Designing a minibinder against a putative response regulator from Methanocella

The site on this putative response regulator from Methanocella posed a problem of mixed chemistry. Leucine, isoleucine and methionine side chains lay among lysines, arginine and glutamate, so a binder had to cover greasy surface while leaving the charges beside it paired or exposed to water. All structures and outcomes here came from a structural model and remain unverified predictions.

The target sequence was MDRLLIVDDNIELLCLYKKMLSVQGKYDIAGMAGNGRDAVIKYKKLKKKPDLVLMDVNMPELDGISAAREIRRYDRGAKIIFVTAEQVYNSDMPPELSGASILRKPFSRAEFIGAIKQALKKRLDDDKN

The starting minibinder, 86 residues long, was NDFDFDGLSFAELAQILLRLVASGQAFPEDAPIIFHFDYEDAIKNNPEKAEIYKKFRKEFLEKYPDKKDFFDDLEKNPDKYRKLLQ

Predicted complex (target, then binder):
Amino acid sequence: MDRLLIVDDNIELLCLYKKMLSVQGKYDIAGMAGNGRDAVIKYKKLKKKPDLVLMDVNMPELDGISAAREIRRYDRGAKIIFVTAEQVYNSDMPPELSGASILRKPFSRAEFIGAIKQALKKRLDDDKN
Amino acid sequence: NDFDFDGLSFAELAQILLRLVASGQAFPEDAPIIFHFDYEDAIKNNPEKAEIYKKFRKEFLEKYPDKKDFFDDLEKNPDKYRKLLQ
Repeated sequence: MDRLLIVDDNIELLCLYKKMLSVQGKYDIAGMAGNGRDAVIKYKKLKKKPDLVLMDVNMPELDGISAAREIRRYDRGAKIIFVTAEQVYNSDMPPELSGASILRKPFSRAEFIGAIKQALKKRLDDDKN
Repeated sequence: NDFDFDGLSFAELAQILLRLVASGQAFPEDAPIIFHFDYEDAIKNNPEKAEIYKKFRKEFLEKYPDKKDFFDDLEKNPDKYRKLLQ
């Protein structure tokens, strides 16, 4: 069962995410965080790392881009979807975030699950170079 | 600790969905789909929850009257929309 860390400062949206995911029966919520700092702390504390992080961008304490950079420095293989209403350009992403994907708010249930399935199948470059 | 939704009632879910649609965080059609299948799968024979479902439908259609045919089709042909959740 794939394990997700979901991060958004909107508590009601976290509830929606949990509800959408529970219908699938394929996903476990490994953790939830209301800001980027807590997301980094939880990612590092979990004995078994999450298979995927759903990361809002605009959050207090530490924004989602900064949090994702810290997570990827800790775990180069971390899989990340940015979930955001903001204009975020993949070409401007820091090198640490290569292969992260973006899901625009608002999104349908189908778009949400589709993005998760695609991200879980995606292999980050583990090249030893 | 972590956010804990264990005590979330059916009525609380209804209000969360309506607020998320009103704030643009969710599409209008997704709220009835999610709520309908939560009702159908878990609680269909509970009169209190049936009343909450009727209130949700009324409040939703007051704000989105053009979605009445969609909502009726969802209730009449649920398996069509169950596939969309896949």

Each design was made from the best one up to that point, called the working design, and compared with it. Residues belong to the binder unless identified as the target's.

The predicted effect of F5->W/I16->N on binding was strongly negative. F5, in the opening loop, had nestled among target I11, L14, C15, K18 and M32, while I16 in helix 1 had rested against target E12. The variant could not be placed reliably on the target. An oversized indole or a polar amide in place of isoleucine could each have been responsible, and both were dropped.

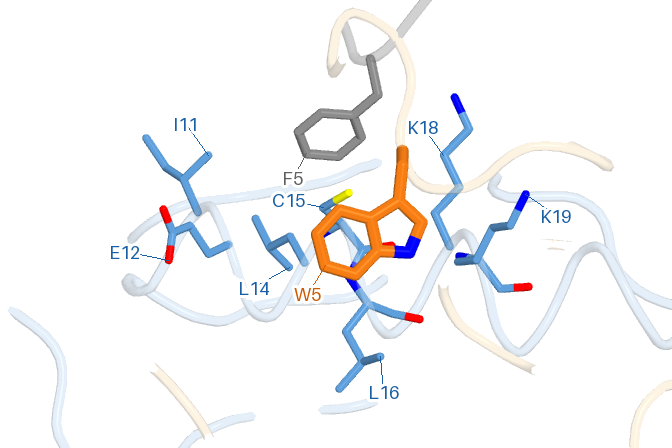
F5->W laid onto the earlier pose near target I11, L14, C15 and K18, with the old side chain gray, the new one orange and target residues blue. Here and below, any dashes link polar atoms that lie close in one sampled model; the description keeps to bonds found in a majority of the models.

Bearing R19->Q/L20->F, the binder was predicted to bind much less strongly. In helix 1, R19 had formed a salt bridge with target E12, and L20 had fitted against target E12, L13 and L16. Again no dependable binding geometry emerged. Glutamine lacks the charge for that bridge and phenylalanine may have crowded the helix, but their effects could not be separated.

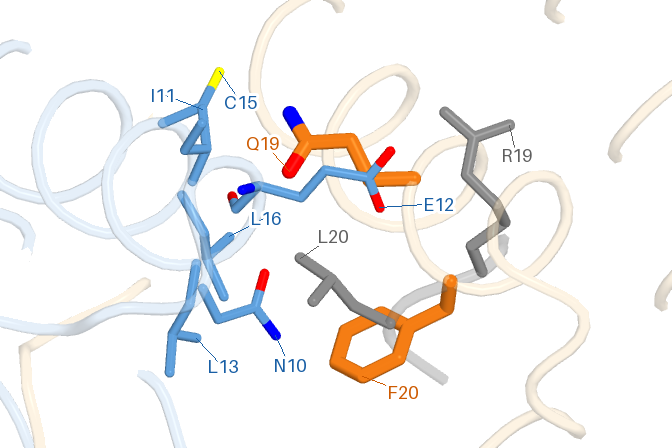
R19->Q/L20->F laid onto the earlier pose beside target E12, L13 and L16.

The thing to know about D79->E/L85->M is that it strengthened the predicted interaction. Both positions lay in helix 5, and 79 made no lasting target contact with either side chain. Like the leucine, M85 lay against target V23 and R109 and kept a backbone hydrogen bond to target Q24. Elsewhere, Q25 gained a hydrogen bond to target N10, and D30 settled against target R109. Flexible methionine may have fitted better, though neither substitution was tested alone. The pair entered the working design.

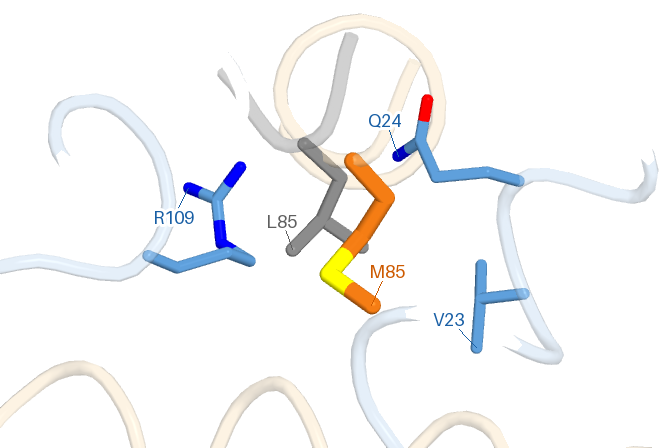
L85->M with target V23, Q24 and R109.

When F3->L/I33->L was assessed, the binder was predicted to perform like the working design. F3, in the opening loop, had covered target I11, L14, M32 and A33, and the smaller leucine reached all but L14. In helix 2, position 33 lost its faint contact with target R109. An aliphatic residue seemed tolerable at position 3, but the pair was not kept.

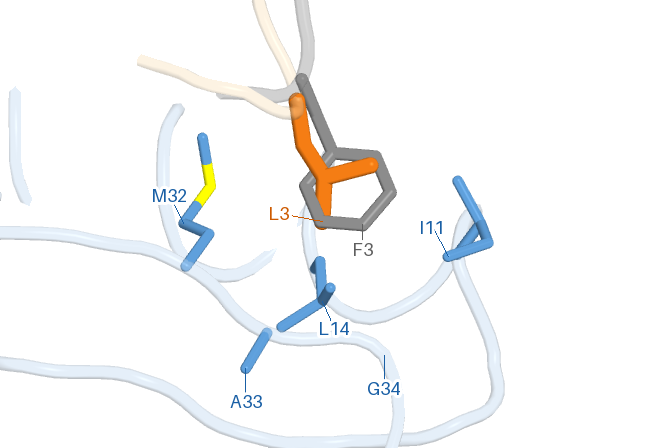
F3->L with target I11, L14, M32 and A33.

With F27->M/L84->M in place, predicted binding was weaker than for the working design. M27 covered the same target loop residues as the phenylalanine, P106, F107 and S108, and M84 in helix 5 preserved the backbone hydrogen bond to target R109. L8 gained contact with target C15, while Q25 lost its bond to target N10. These small changes did not clearly explain the decline.

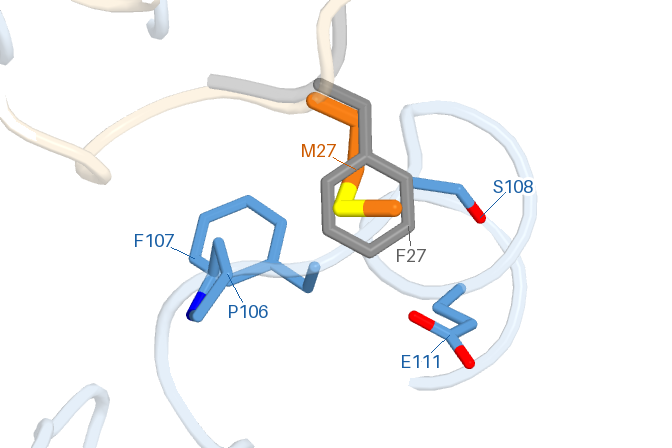
F27->M beside target P106, F107 and S108.

The computed effect of F3->Y/F27->M was neutral. Y3 added a hydrogen bond to the backbone of target G34 but lost contact with target A33. M27 again covered the target loop, and the bond from Q25 to target N10 again disappeared. Gains and losses may have cancelled, and the working design stayed as it was.

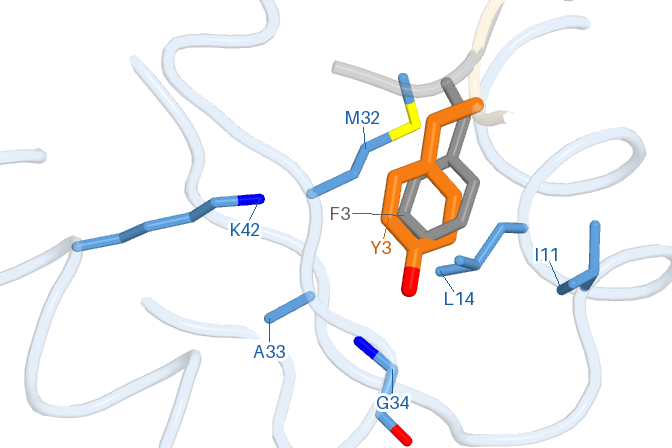
F3->Y with target I11, L14, M32, A33 and G34.

Carrying F5->Y alone, the binder was expected to bind less strongly. Of the phenylalanine's target partners, tyrosine kept only K18, giving up I11, L14, C15 and M32. F3 also slipped off target M32 and D30 loosened against target R109, although D38 gained contact with target K19. Burying a hydroxyl without a partner is costly, which probably kept the ring out of this nonpolar patch.

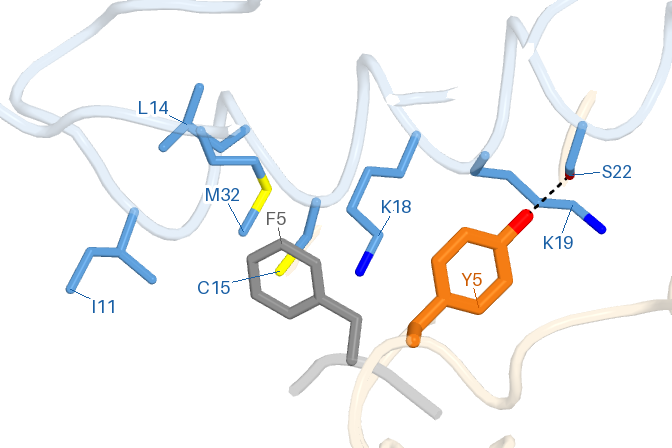
F5->Y with target I11, L14, C15, K18 and M32.

The substitutions L84->F/M85->Y weakened the modelled interaction. F84 only grazed target R109, where L84 had made a backbone hydrogen bond. Y85 took up a backbone bond to that arginine and still touched target V23, but lost the packing against R109 and the bond to target Q24. Far along the chain, F3 lost target L14, M32 and A33, suggesting that the adjacent rings disturbed how the whole binder sat.

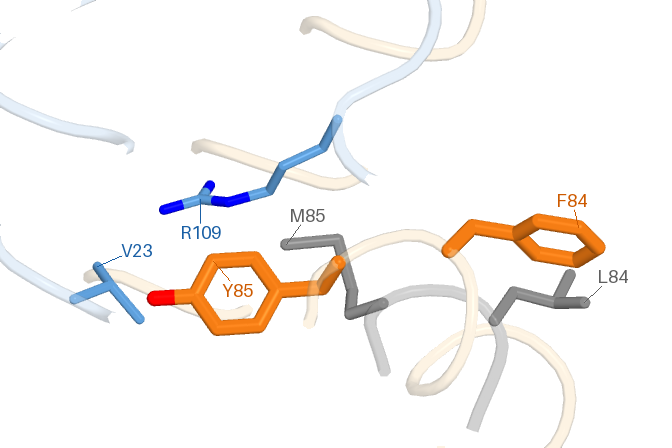
L84->F/M85->Y near target V23 and R109, with the old binder laid onto the new pose.

Assessed with F27->M/I33->L, the binder outperformed the working design in the prediction. M27 retained target P106, F107 and S108, and L33 gave up the marginal contact with target R109. M85 gained a backbone hydrogen bond to that arginine, while Q25 lost its bond to target N10. Each substitution had appeared before in pairs that brought no gain, so the benefit may have depended on the combination. Both were carried forward.

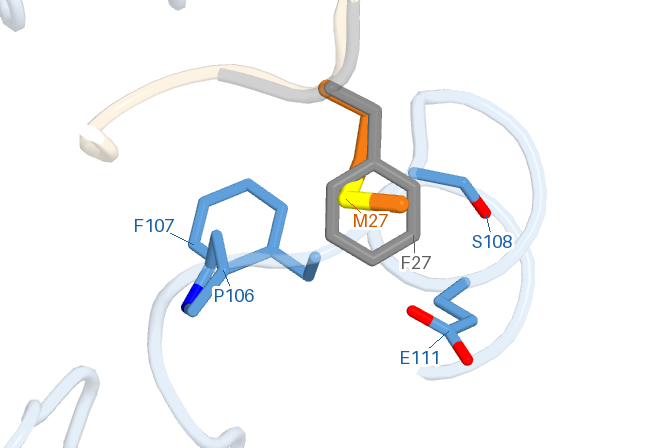
F27->M with the target loop residues P106, F107 and S108.

With N1->W in place, predicted binding was far weaker. The terminal asparagine had made no consistent contact, whereas tryptophan reached target I11, L14, A33 and G34. The binder shifted, F3 left target L14, M32 and A33 and picked up target C15, and Q25 bonded to target K105. The indole apparently competed for a patch that F3 already filled, so its new contacts came at the expense of existing ones.

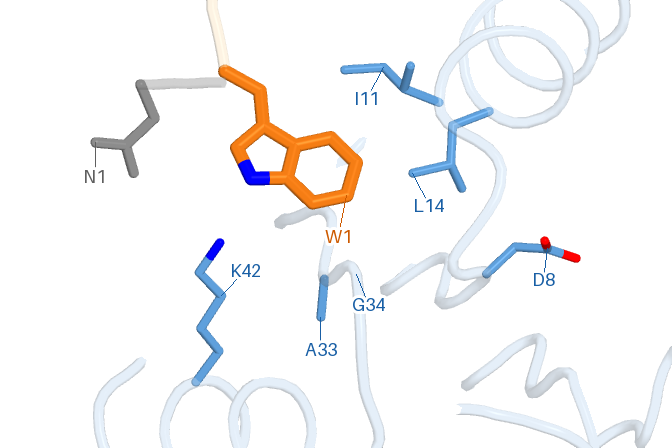
N1->W with target I11, L14, A33 and G34.

The predicted effect of Q25->Y/M27->R was negative. In the loop after helix 1, Q25 had only brushed the target, and tyrosine lay more fully against target L13 and K105. R27 formed a salt bridge with target E111 and kept target F107 and S108, but lost target P106. An exposed salt bridge may have been poor payment for nonpolar cover of the proline, though the tyrosine could also have been at fault.

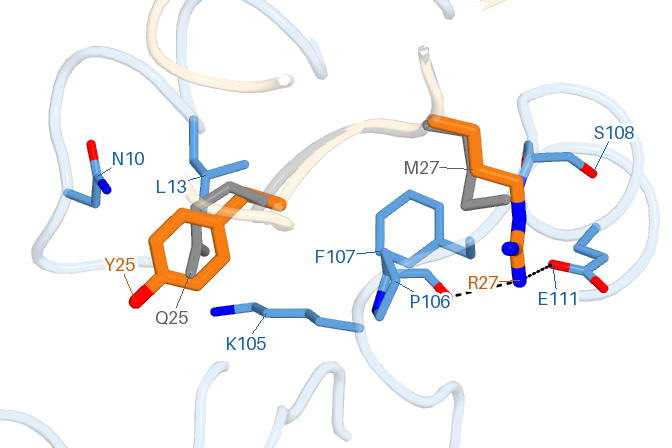
Q25->Y/M27->R with target L13, K105, P106, F107, S108 and E111.

Bearing F3->Y/K49->N, the binder was predicted to bind more strongly. This time Y3 hydrogen-bonded to the backbone of target G34 while keeping all the phenylalanine's partners, target A33 included. Unlike at position 5, the hydroxyl had a partner and the ring stayed seated. That was a plausible source of the gain, but K49->N, in helix 3 and out of contact, may have contributed. Both joined the working design.

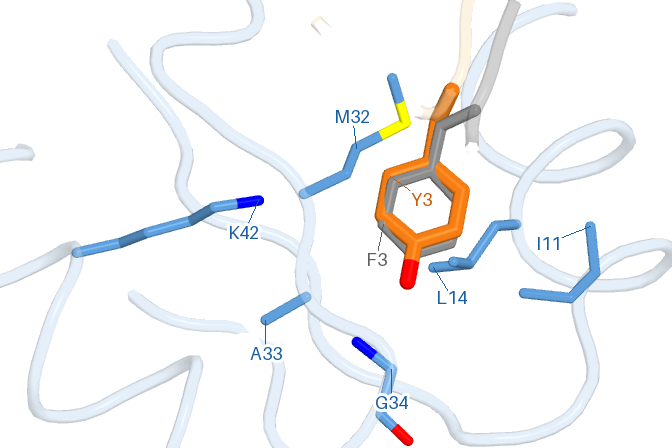
F3->Y beside target I11, L14, M32, A33 and G34.

The pair Y3->E/M85->Y weakened the computed interaction. Glutamate abandoned both the nonpolar patch and the bond to target G34, as might be expected of a charge on a greasy surface. Y85 kept the methionine's contacts and also made a backbone bond to target R109, and I16 picked up target C15. The contacts therefore pointed to position 3 as the likelier cause.

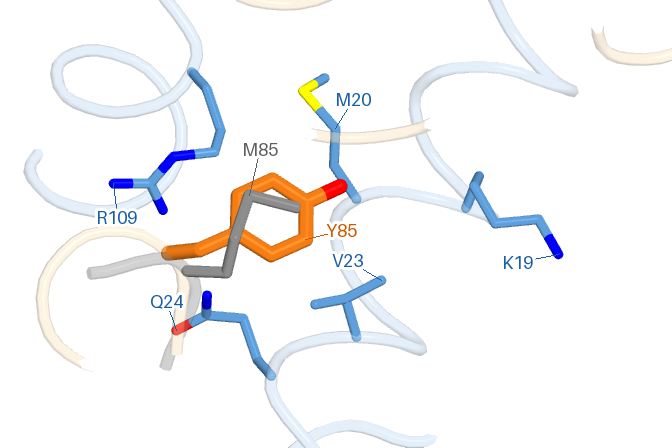
M85->Y with target V23, Q24 and R109.

When S9->P was assessed, the binder was predicted to outperform the working design. Neither residue at this loop position held a contact with the target, although F37 in helix 2 now reached target V23. Proline restricts the backbone and may have steadied the approach to helix 1, but the contacts could not confirm that. The substitution was kept.

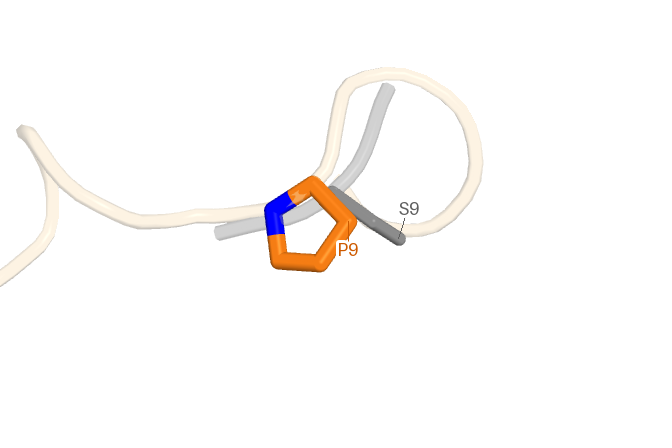
S9->P, with no target residue close enough to be drawn.

With L8->V/R19->K in place, expected binding was weaker than for the working design. The shorter V8 lost a light loop contact with target C15. K19 preserved the salt bridge to target E12 and also leaned against it, yet Y3 lost its bond to target G34. Valine may have loosened the opening loop, or lysine may have been an imperfect stand-in for arginine.

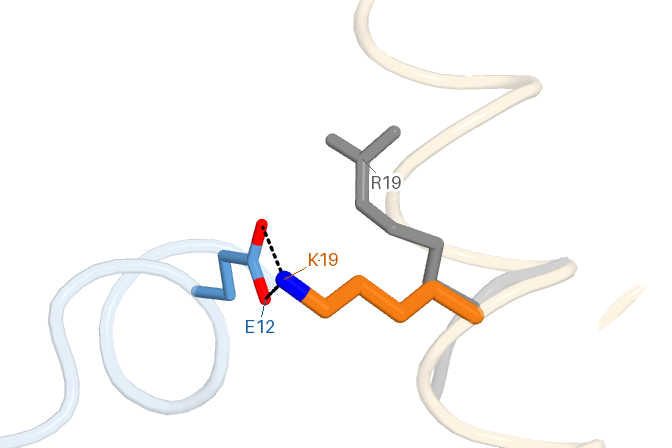
R19->K with target E12.

The modelled effect of L13->E/M85->I was strongly negative. In helix 1, E13 replaced the leucine's packing against target K19 with a salt bridge. I85 contacted target R109 but lost target V23 and Q24. Also gone were I34's contact with target M20 and the hydrogen bonds from Q25 to target N10 and Q86 to target K117. Either a partly buried charge or a β-branched residue in helix 5 could have unsettled the interface.

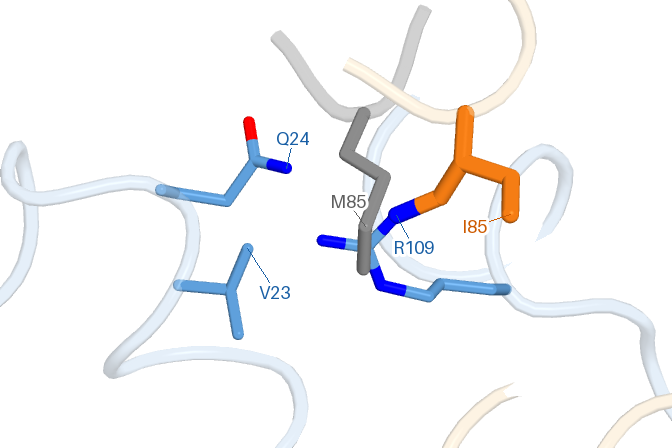
M85->I with target V23, Q24 and R109.

Carrying L17->M, the binder was predicted to bind less strongly. The helix 1 leucine had just skimmed target L16, and methionine pressed more fully against it. Q25 gained contact with target L13, but F37 lost target V23. The longer side chain may have nudged the helices out of position.

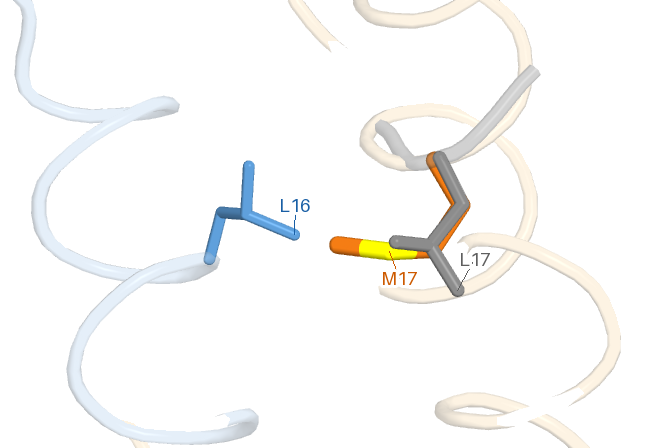
L17->M with target L16.

The thing to know about A26->M is that it greatly weakened the predicted interaction. This loop alanine had also only skimmed target L16, and methionine made firm contact. M27 gained a backbone bond with target F107, D38 met target K19, and Q25 switched from target N10 to K105. In helix 2, however, I34 lost target K19 and F37 lost target V23. The extra bulk probably acted as a wedge.

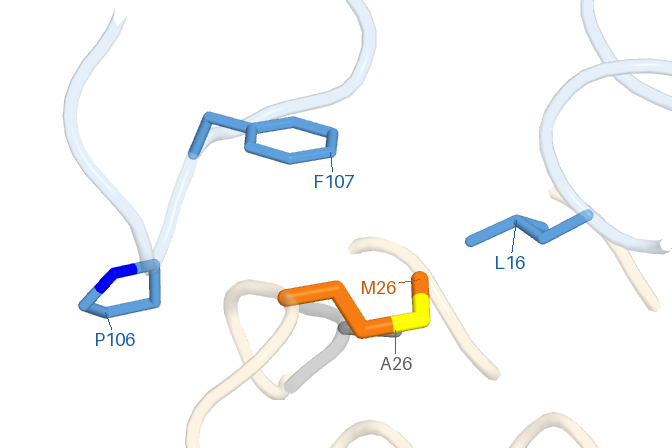
A26->M with target L16, P106 and F107.

When F5->Y/R19->I was assessed, the binder fell far below the working design in the prediction, and no trustworthy placement was found. Tyrosine had already been unfavorable at position 5, and isoleucine could not reproduce the salt bridge to target E12, so the two probably compounded each other.

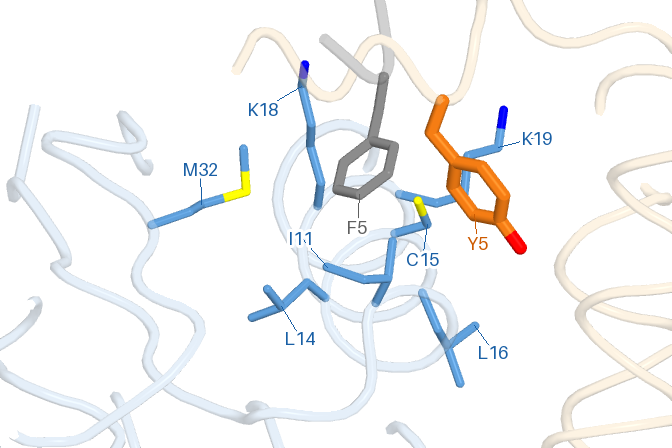
F5->Y laid onto the earlier pose near target I11, L14, C15, K18 and M32.

The best design overall was the one obtained with S9->P, carrying F3->Y/S9->P/F27->M/I33->L/K49->N/D79->E/L85->M. It was predicted to bind far better than the starting design, with a confidently modelled interface.

Its sequence was NDYDFDGLPFAELAQILLRLVASGQAMPEDAPLIFHFDYEDAIKNNPENAEIYKKFRKEFLEKYPDKKDFFDDLEKNPEKYRKLMQ

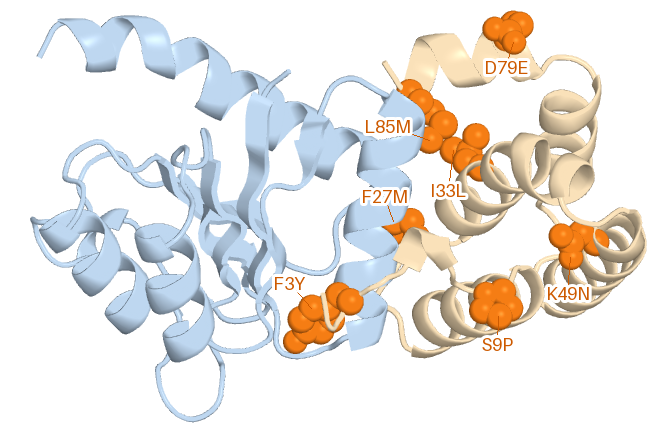
The final complex, with the target pale blue, the binder pale orange and side chains that differ from the start as orange spheres.

For this target, the predictions favored a pair of rings in the opening loop: phenylalanine at 5 against target I11, L14, C15 and M32, and tyrosine at 3, where its hydroxyl could reach target G34. The best design kept nonpolar L13, I16, L20, I34 and F37 along the target helix, flanked by salt bridges from R19 to target E12, D6 to target K18 and D38 to target K19. Methionine suited 27, over target P106 to S108, and 85, against target V23 and R109, with D30 and the L84 backbone also holding that arginine. Proline was favored at 9, outside the interface.

The predictions argued against a hydroxyl at 5, tryptophan at 1, and methionine in place of L17 or A26 beside target L16. Less certainly, since they came in pairs, they disfavored losing the arginine at 19, placing charges at 3, 13 or 27, and putting rings at both 84 and 85. Added contacts were often a poor bargain when they displaced ones the binder already had.